A helical minibinder against ribosomal protein bL9

The site on large ribosomal subunit protein bL9 from Salinispora arenicola posed a problem of mixed chemistry. Aliphatic side chains and exposed backbone lay beside an arginine-rich stretch of helix, so a binder had to cover nonpolar surface while accommodating polar and charged groups.

The target sequence was: MKIILTQEVSGLGAPGDIVEVKNGYGRNYLLPQGFAIAWTKGAEKQVTLIKRARSAREIRDLGHANEVKGQLEGLKVTLKARAGDGGRLFGSVTAAEIVAAVKAAGGPTLDRRRLELPSHIKSIGSYPVRIKLHPEVTAAFDLSVVQG

The starting binder, 78 residues with two helices facing the target, was: SNLDDILLMLYLTMMRPGQQIMLKRLRKADKMKDKKDRKKAKKKVKKRYKRFSKKVDKLMEKLKEMVEEMEEEEEEEQ

All structures and changes in binding described here were calculated, and none was measured. Each design was made from, and compared with, the best one so far, called the reference.

The first design carried asparagine in place of Asp4, arginine in place of Tyr11 and tryptophan in place of Glu71. Predicted affinity decreased. In the reference, the two acids formed salt bridges with target arginines, and Tyr11 lay against target Ala43, Gln46 and Val47. No reliable binding mode emerged, so the loss of these interactions was only a plausible cause.

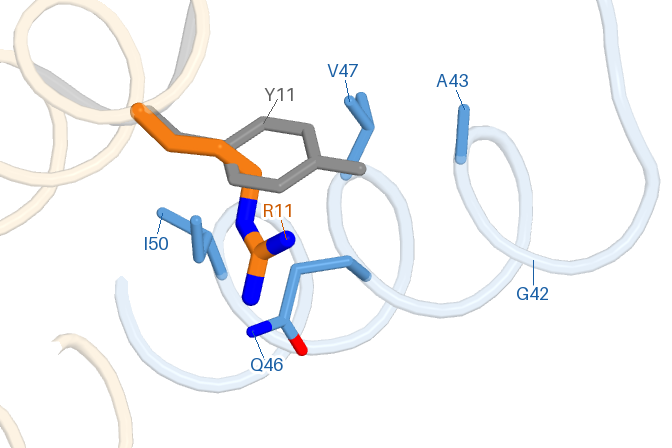
Arginine (orange) in place of Tyr11 (gray), overlaid on the reference pose, with target Ala43, Gln46 and Val47 in blue. These views use one predicted model apiece and draw its polar contacts as dashes; the text counts only contacts that most of the models share.

With tryptophan in place of both Leu12 and Gln19, and glutamine in place of Met60, computed binding went down sharply. Leu12 had touched target Thr6 and Pro15, and Gln19 had hydrogen-bonded to the backbone of target Ala38. The indoles may have been too bulky, although the new complex was too uncertain to show this.

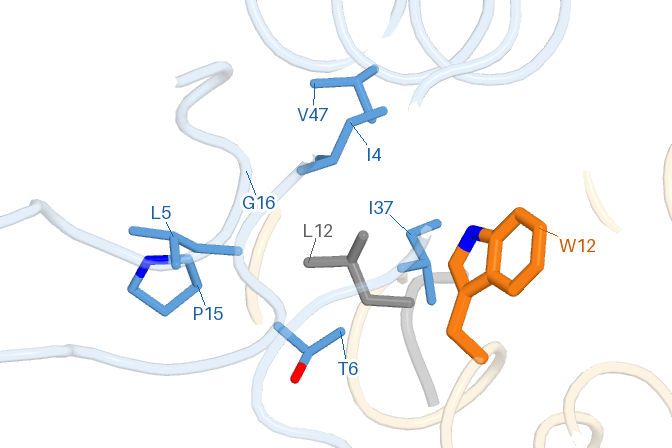
Tryptophan in place of Leu12, overlaid on the reference pose near target Thr6, Pro15 and Ile37.

Proline in place of Leu8, alanine in place of Met9 and phenylalanine in place of Met15 brought a large predicted loss. The original residues had covered target Pro15, Gly16, Ile37 and Val47, and their replacements could not be placed with confidence. Proline, which lacks an amide hydrogen, may also have disrupted the first helix.

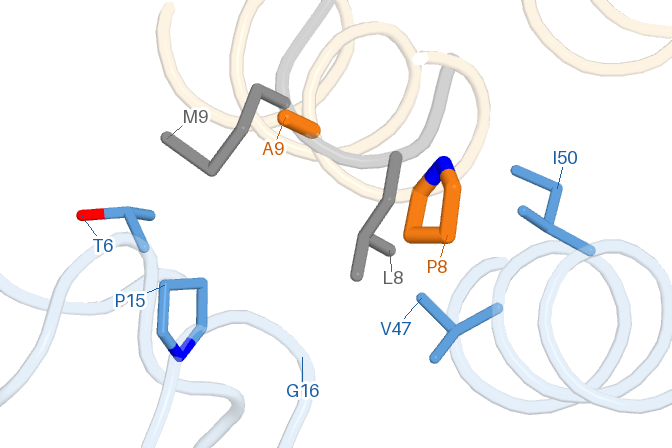
Proline in place of Leu8 and alanine in place of Met9, overlaid on the reference pose near target Pro15, Gly16 and Val47.

Phenylalanine in place of Leu12, as a single edit, increased predicted affinity. The ring left target Pro15 but kept Thr6 and reached Ile4, Leu5, Gly16, Ile37 and Val47, while binder Asp57 gained a hydrogen bond to target Gln46. Broader nonpolar burial probably explained the gain, and this design became the reference.

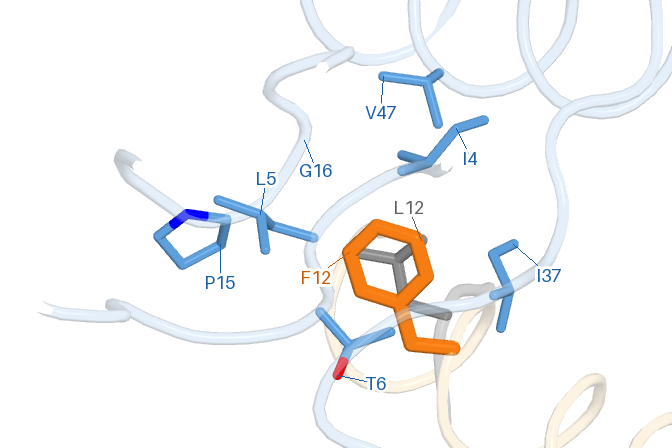
Phenylalanine in place of Leu12, among target Ile4, Leu5, Thr6, Ile37 and Val47.

Leucine in place of Glu71 left computed binding about the same. The salt bridge to target Arg57 disappeared, but leucine still rested against that arginine, perhaps compensating through nonpolar contact. The edit was not kept.

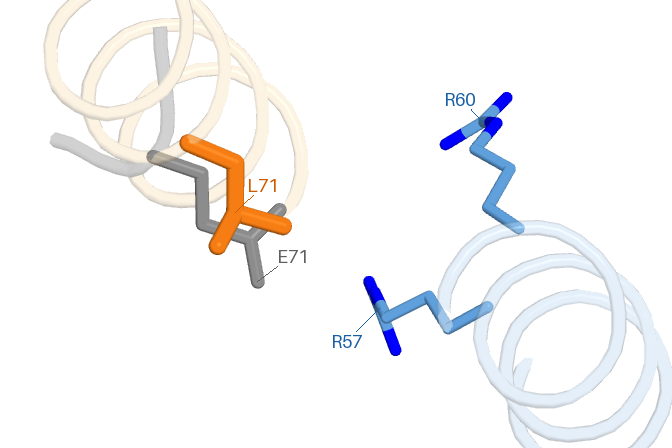
Leucine in place of Glu71, beside target Arg57 and Arg60.

The next design combined leucine in place of Asp4, leucine in place of Phe12 and histidine in place of Lys64, and predicted binding was stronger. Position 4 gave up a hydrogen bond to the backbone of target Arg54 and a salt bridge to Arg57, now lying against target Ala53 and Arg54. His64 met target Leu49, whereas lysine had hydrogen-bonded to Gln46, and binder Leu7 gained contact with target Ile50. Leu12 returned to its narrower starting contacts, so better nonpolar coverage of the target helix probably outweighed the loss of the ring. All three edits were carried forward.

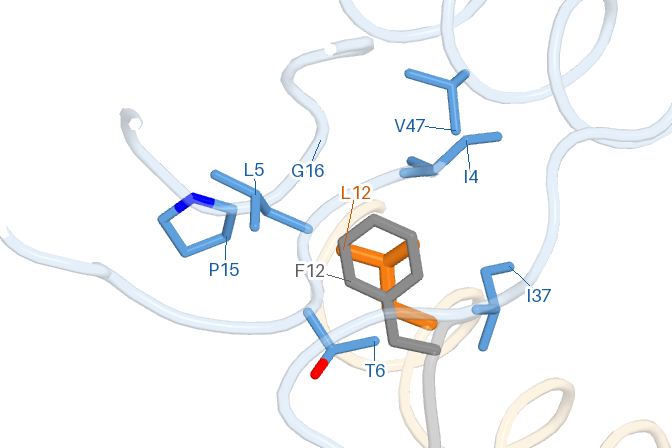
Leucine in place of Phe12, near target Thr6, Pro15 and Ile37.

On this new reference, leucine in place of Glu71 made no appreciable difference to predicted affinity. Contact with target Arg57 again survived without the salt bridge, suggesting that this charge pair offered little net advantage. Glu71 was retained.

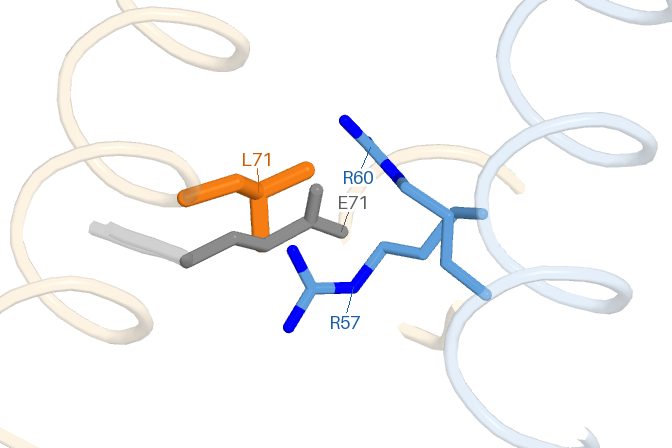
Leucine in place of Glu71, with target Arg57 and Arg60.

Threonine in place of Gln19, lysine in place of Glu61 and leucine in place of Glu71 together gave a predicted gain. Thr19 stayed against target Ile37 and Ala38 but lacked glutamine's backbone hydrogen bond. Nearby, binder Met15 reached target Ile37, binder Leu23 reached target Pro32, and binder Arg27 hydrogen-bonded to the backbone of the target's own Arg27. Lys61 made no persistent contact and Leu71 had been neutral alone, so the shorter threonine may have let the helix settle, though no design isolated it. This became the reference.

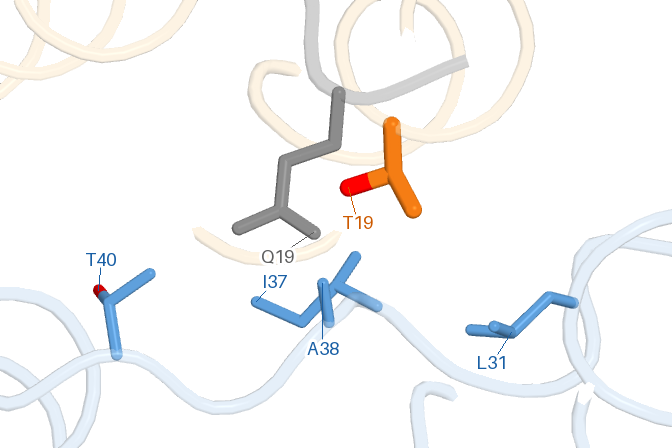
Threonine in place of Gln19, beside target Ile37 and Ala38.

Valine in place of Leu8, alanine in place of Leu12 and aspartate in place of Leu71 made predicted binding much weaker. Leu8 had covered target Gly16, Val47 and Ile50, and Leu12 had covered target Thr6, Pro15 and Ile37. Shorter side chains presumably could not fill that space, but no dependable structure was obtained.

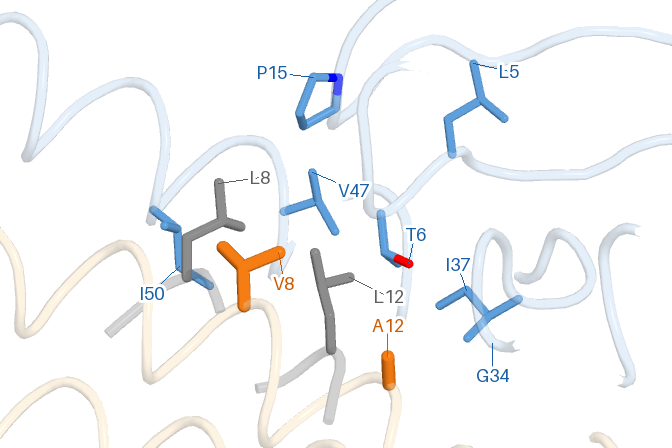
Alanine in place of Leu12 and valine in place of Leu8, near target Thr6, Pro15, Val47 and Ile50.

With aspartate in place of Arg16, phenylalanine in place of Thr19 and glutamine in place of Leu71, predicted affinity decreased greatly. The binder's position became uncertain. A ring at position 19 may have crowded target Ile37 and Ala38, and aspartate may have suited the backbone around target Gly34 less well than arginine had.

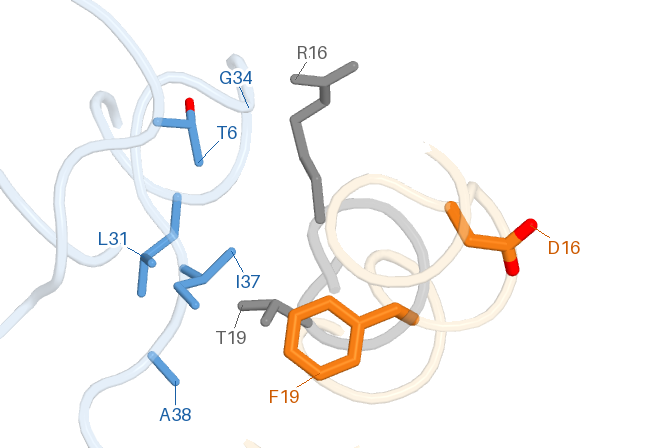
Phenylalanine in place of Thr19 and aspartate in place of Arg16, overlaid on the reference pose near target Gly34, Ile37 and Ala38.

Another design had glutamine in place of Asp5, methionine in place of Leu12 and glutamate in place of Leu23. Computed binding went down. Gln5 exchanged a salt bridge with target Arg54 for a hydrogen bond, and Met12 reached target Ile4 but left Pro15 and Ile37. Glu23 paired with target Arg27 while losing Pro32. The new polar contacts apparently did not repay what was given up.

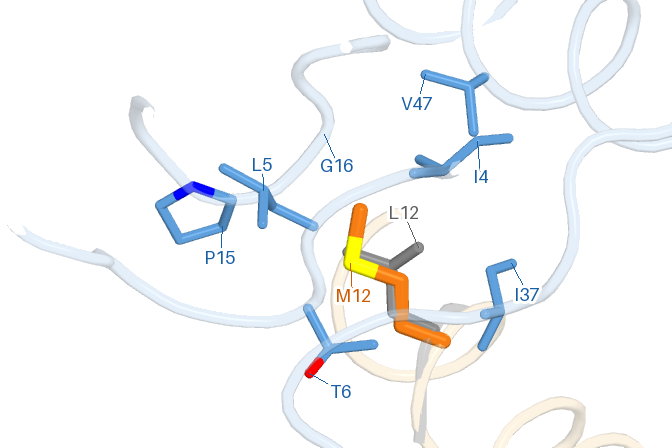
Methionine in place of Leu12, among target Ile4, Thr6, Pro15 and Ile37.

Asparagine in place of Met60, with alanine in place of both Leu71 and Glu75, produced a large predicted loss. The old side chains had engaged target Gln46, Arg57 and Arg60, whereas none of the new ones held a lasting contact. The binder shifted, and its His64 left target Leu49 and Ile50, suggesting that the second helix had braced the interface.

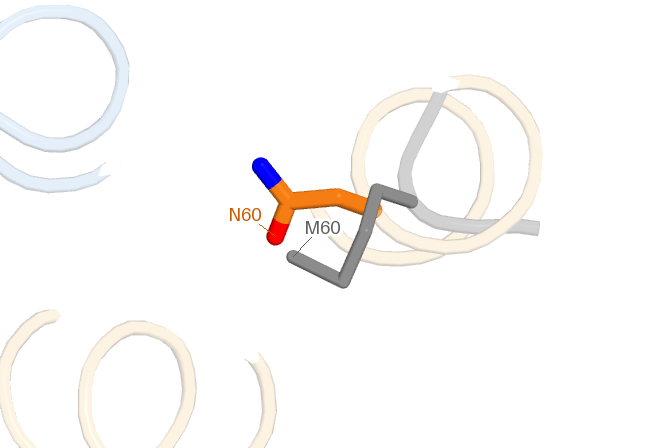
Asparagine in place of Met60, with the reference binder overlaid on the new pose and no target residue near enough to draw.

Serine in place of Leu8, alanine in place of Arg16 and phenylalanine in place of Leu23 left predicted binding far weaker. Ser8 kept target Ile50 but lost Gly16 and Val47, Ala16 touched target Thr6 instead of Gly34, and Phe23 lost target Pro32. A small polar residue on the nonpolar patch was a likely contributor.

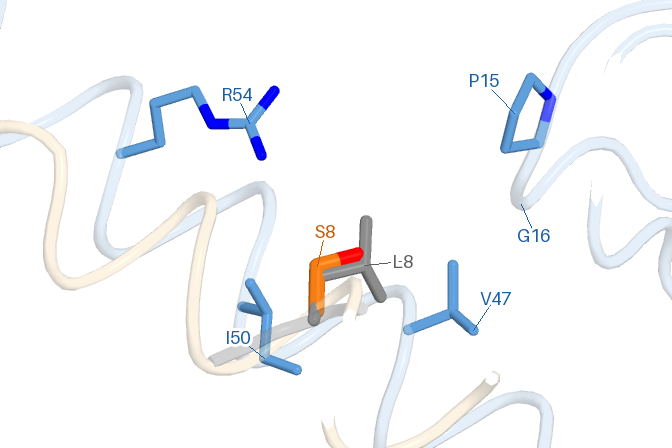
Serine in place of Leu8, near target Gly16, Val47 and Ile50.

With serine in place of Met22, leucine in place of Glu68 and aspartate in place of Glu75, computed binding went down steeply. Met22 and Glu68 had only grazed the target, whereas Glu75 had formed salt bridges with target Arg57 and Arg60. Aspartate may have been too short to do the same, but the modelled complex was too unreliable to confirm it.

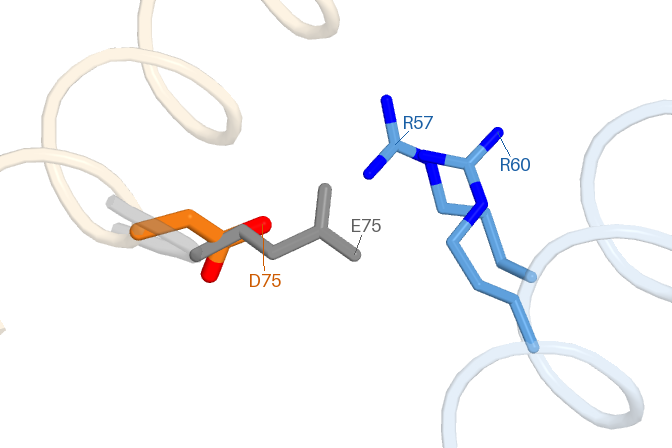
Aspartate in place of Glu75, overlaid on the reference pose beside target Arg57 and Arg60.

Phenylalanine in place of Gln20, arginine in place of Tyr49 and isoleucine in place of Leu71 decreased predicted affinity. Phe20 lay against target Pro32 but could not donate glutamine's hydrogen bond to its backbone. Position 49 remained peripheral and Ile71 still met target Arg57, making the missing bond a reasonable explanation.

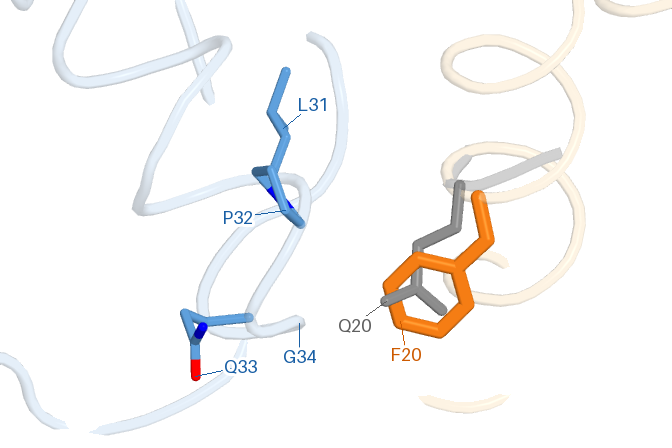
Phenylalanine in place of Gln20, beside target Leu31, Pro32 and Gln33.

Tyrosine in place of Leu7, phenylalanine in place of Leu12 and glycine in place of Asp57 led to a large predicted loss. Tyr7 only brushed target Ile50, and binder Met9, Arg16 and Thr19 lost contacts. Phe12 reached target Ile4, Thr6, Ile37 and Val47, much as when it had helped. The cause therefore more likely lay with tyrosine, a helix-loosening glycine, or the ring's fit in this altered background.

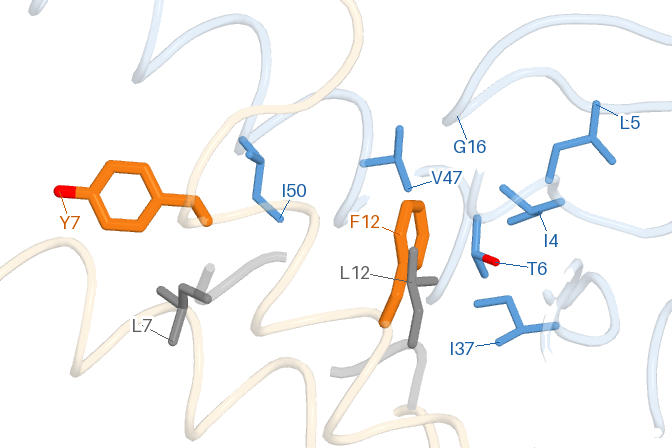
Phenylalanine in place of Leu12 and tyrosine in place of Leu7, near target Ile4, Ile37, Val47 and Ile50.

The best design overall was the eighth, with far stronger predicted binding than the starting binder, from which it differed by Leu4, Thr19, Lys61, His64 and Leu71.

Its sequence was: SNLLDILLMLYLTMMRPGTQIMLKRLRKADKMKDKKDRKKAKKKVKKRYKRFSKKVDKLMKKLHEMVEEMLEEEEEEQ

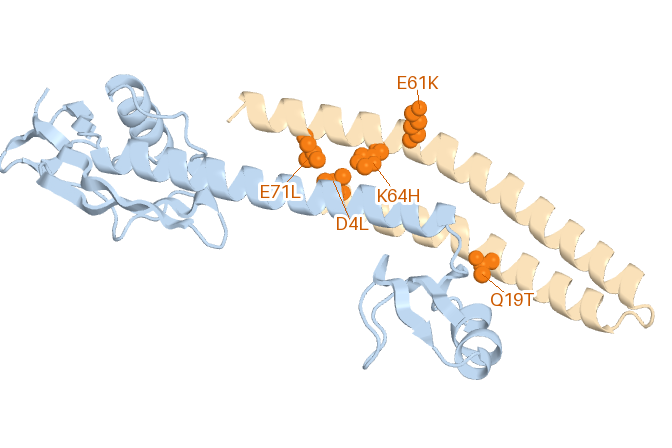
The final complex, with the target in pale blue, the binder in pale orange and the side chains that differ from the start as orange spheres.

The predictions favored a continuous nonpolar face on the binder's first helix, with leucines at positions 4, 7 and 8 and Tyr11 along the target helix, and Met9, Leu12, Met15 and Leu23 covering target Pro15, Ile37 and Leu31. Position 12 accepted leucine or phenylalanine, and the ring did better in the only isolated comparison. Around this face, the favored arrangement had a compact residue at 19, a hydrogen-bond donor at 20, and acids at 5 and 75 reaching target arginines. Met60 and His64 added support from the second helix, where position 71 took glutamate or leucine about equally well. The predictions disfavored designs with small residues or proline at 8, alanine or tryptophan at 12, aromatic rings at 19 or 20, or shortened contact residues on the second helix, although each of these was seen only alongside other edits.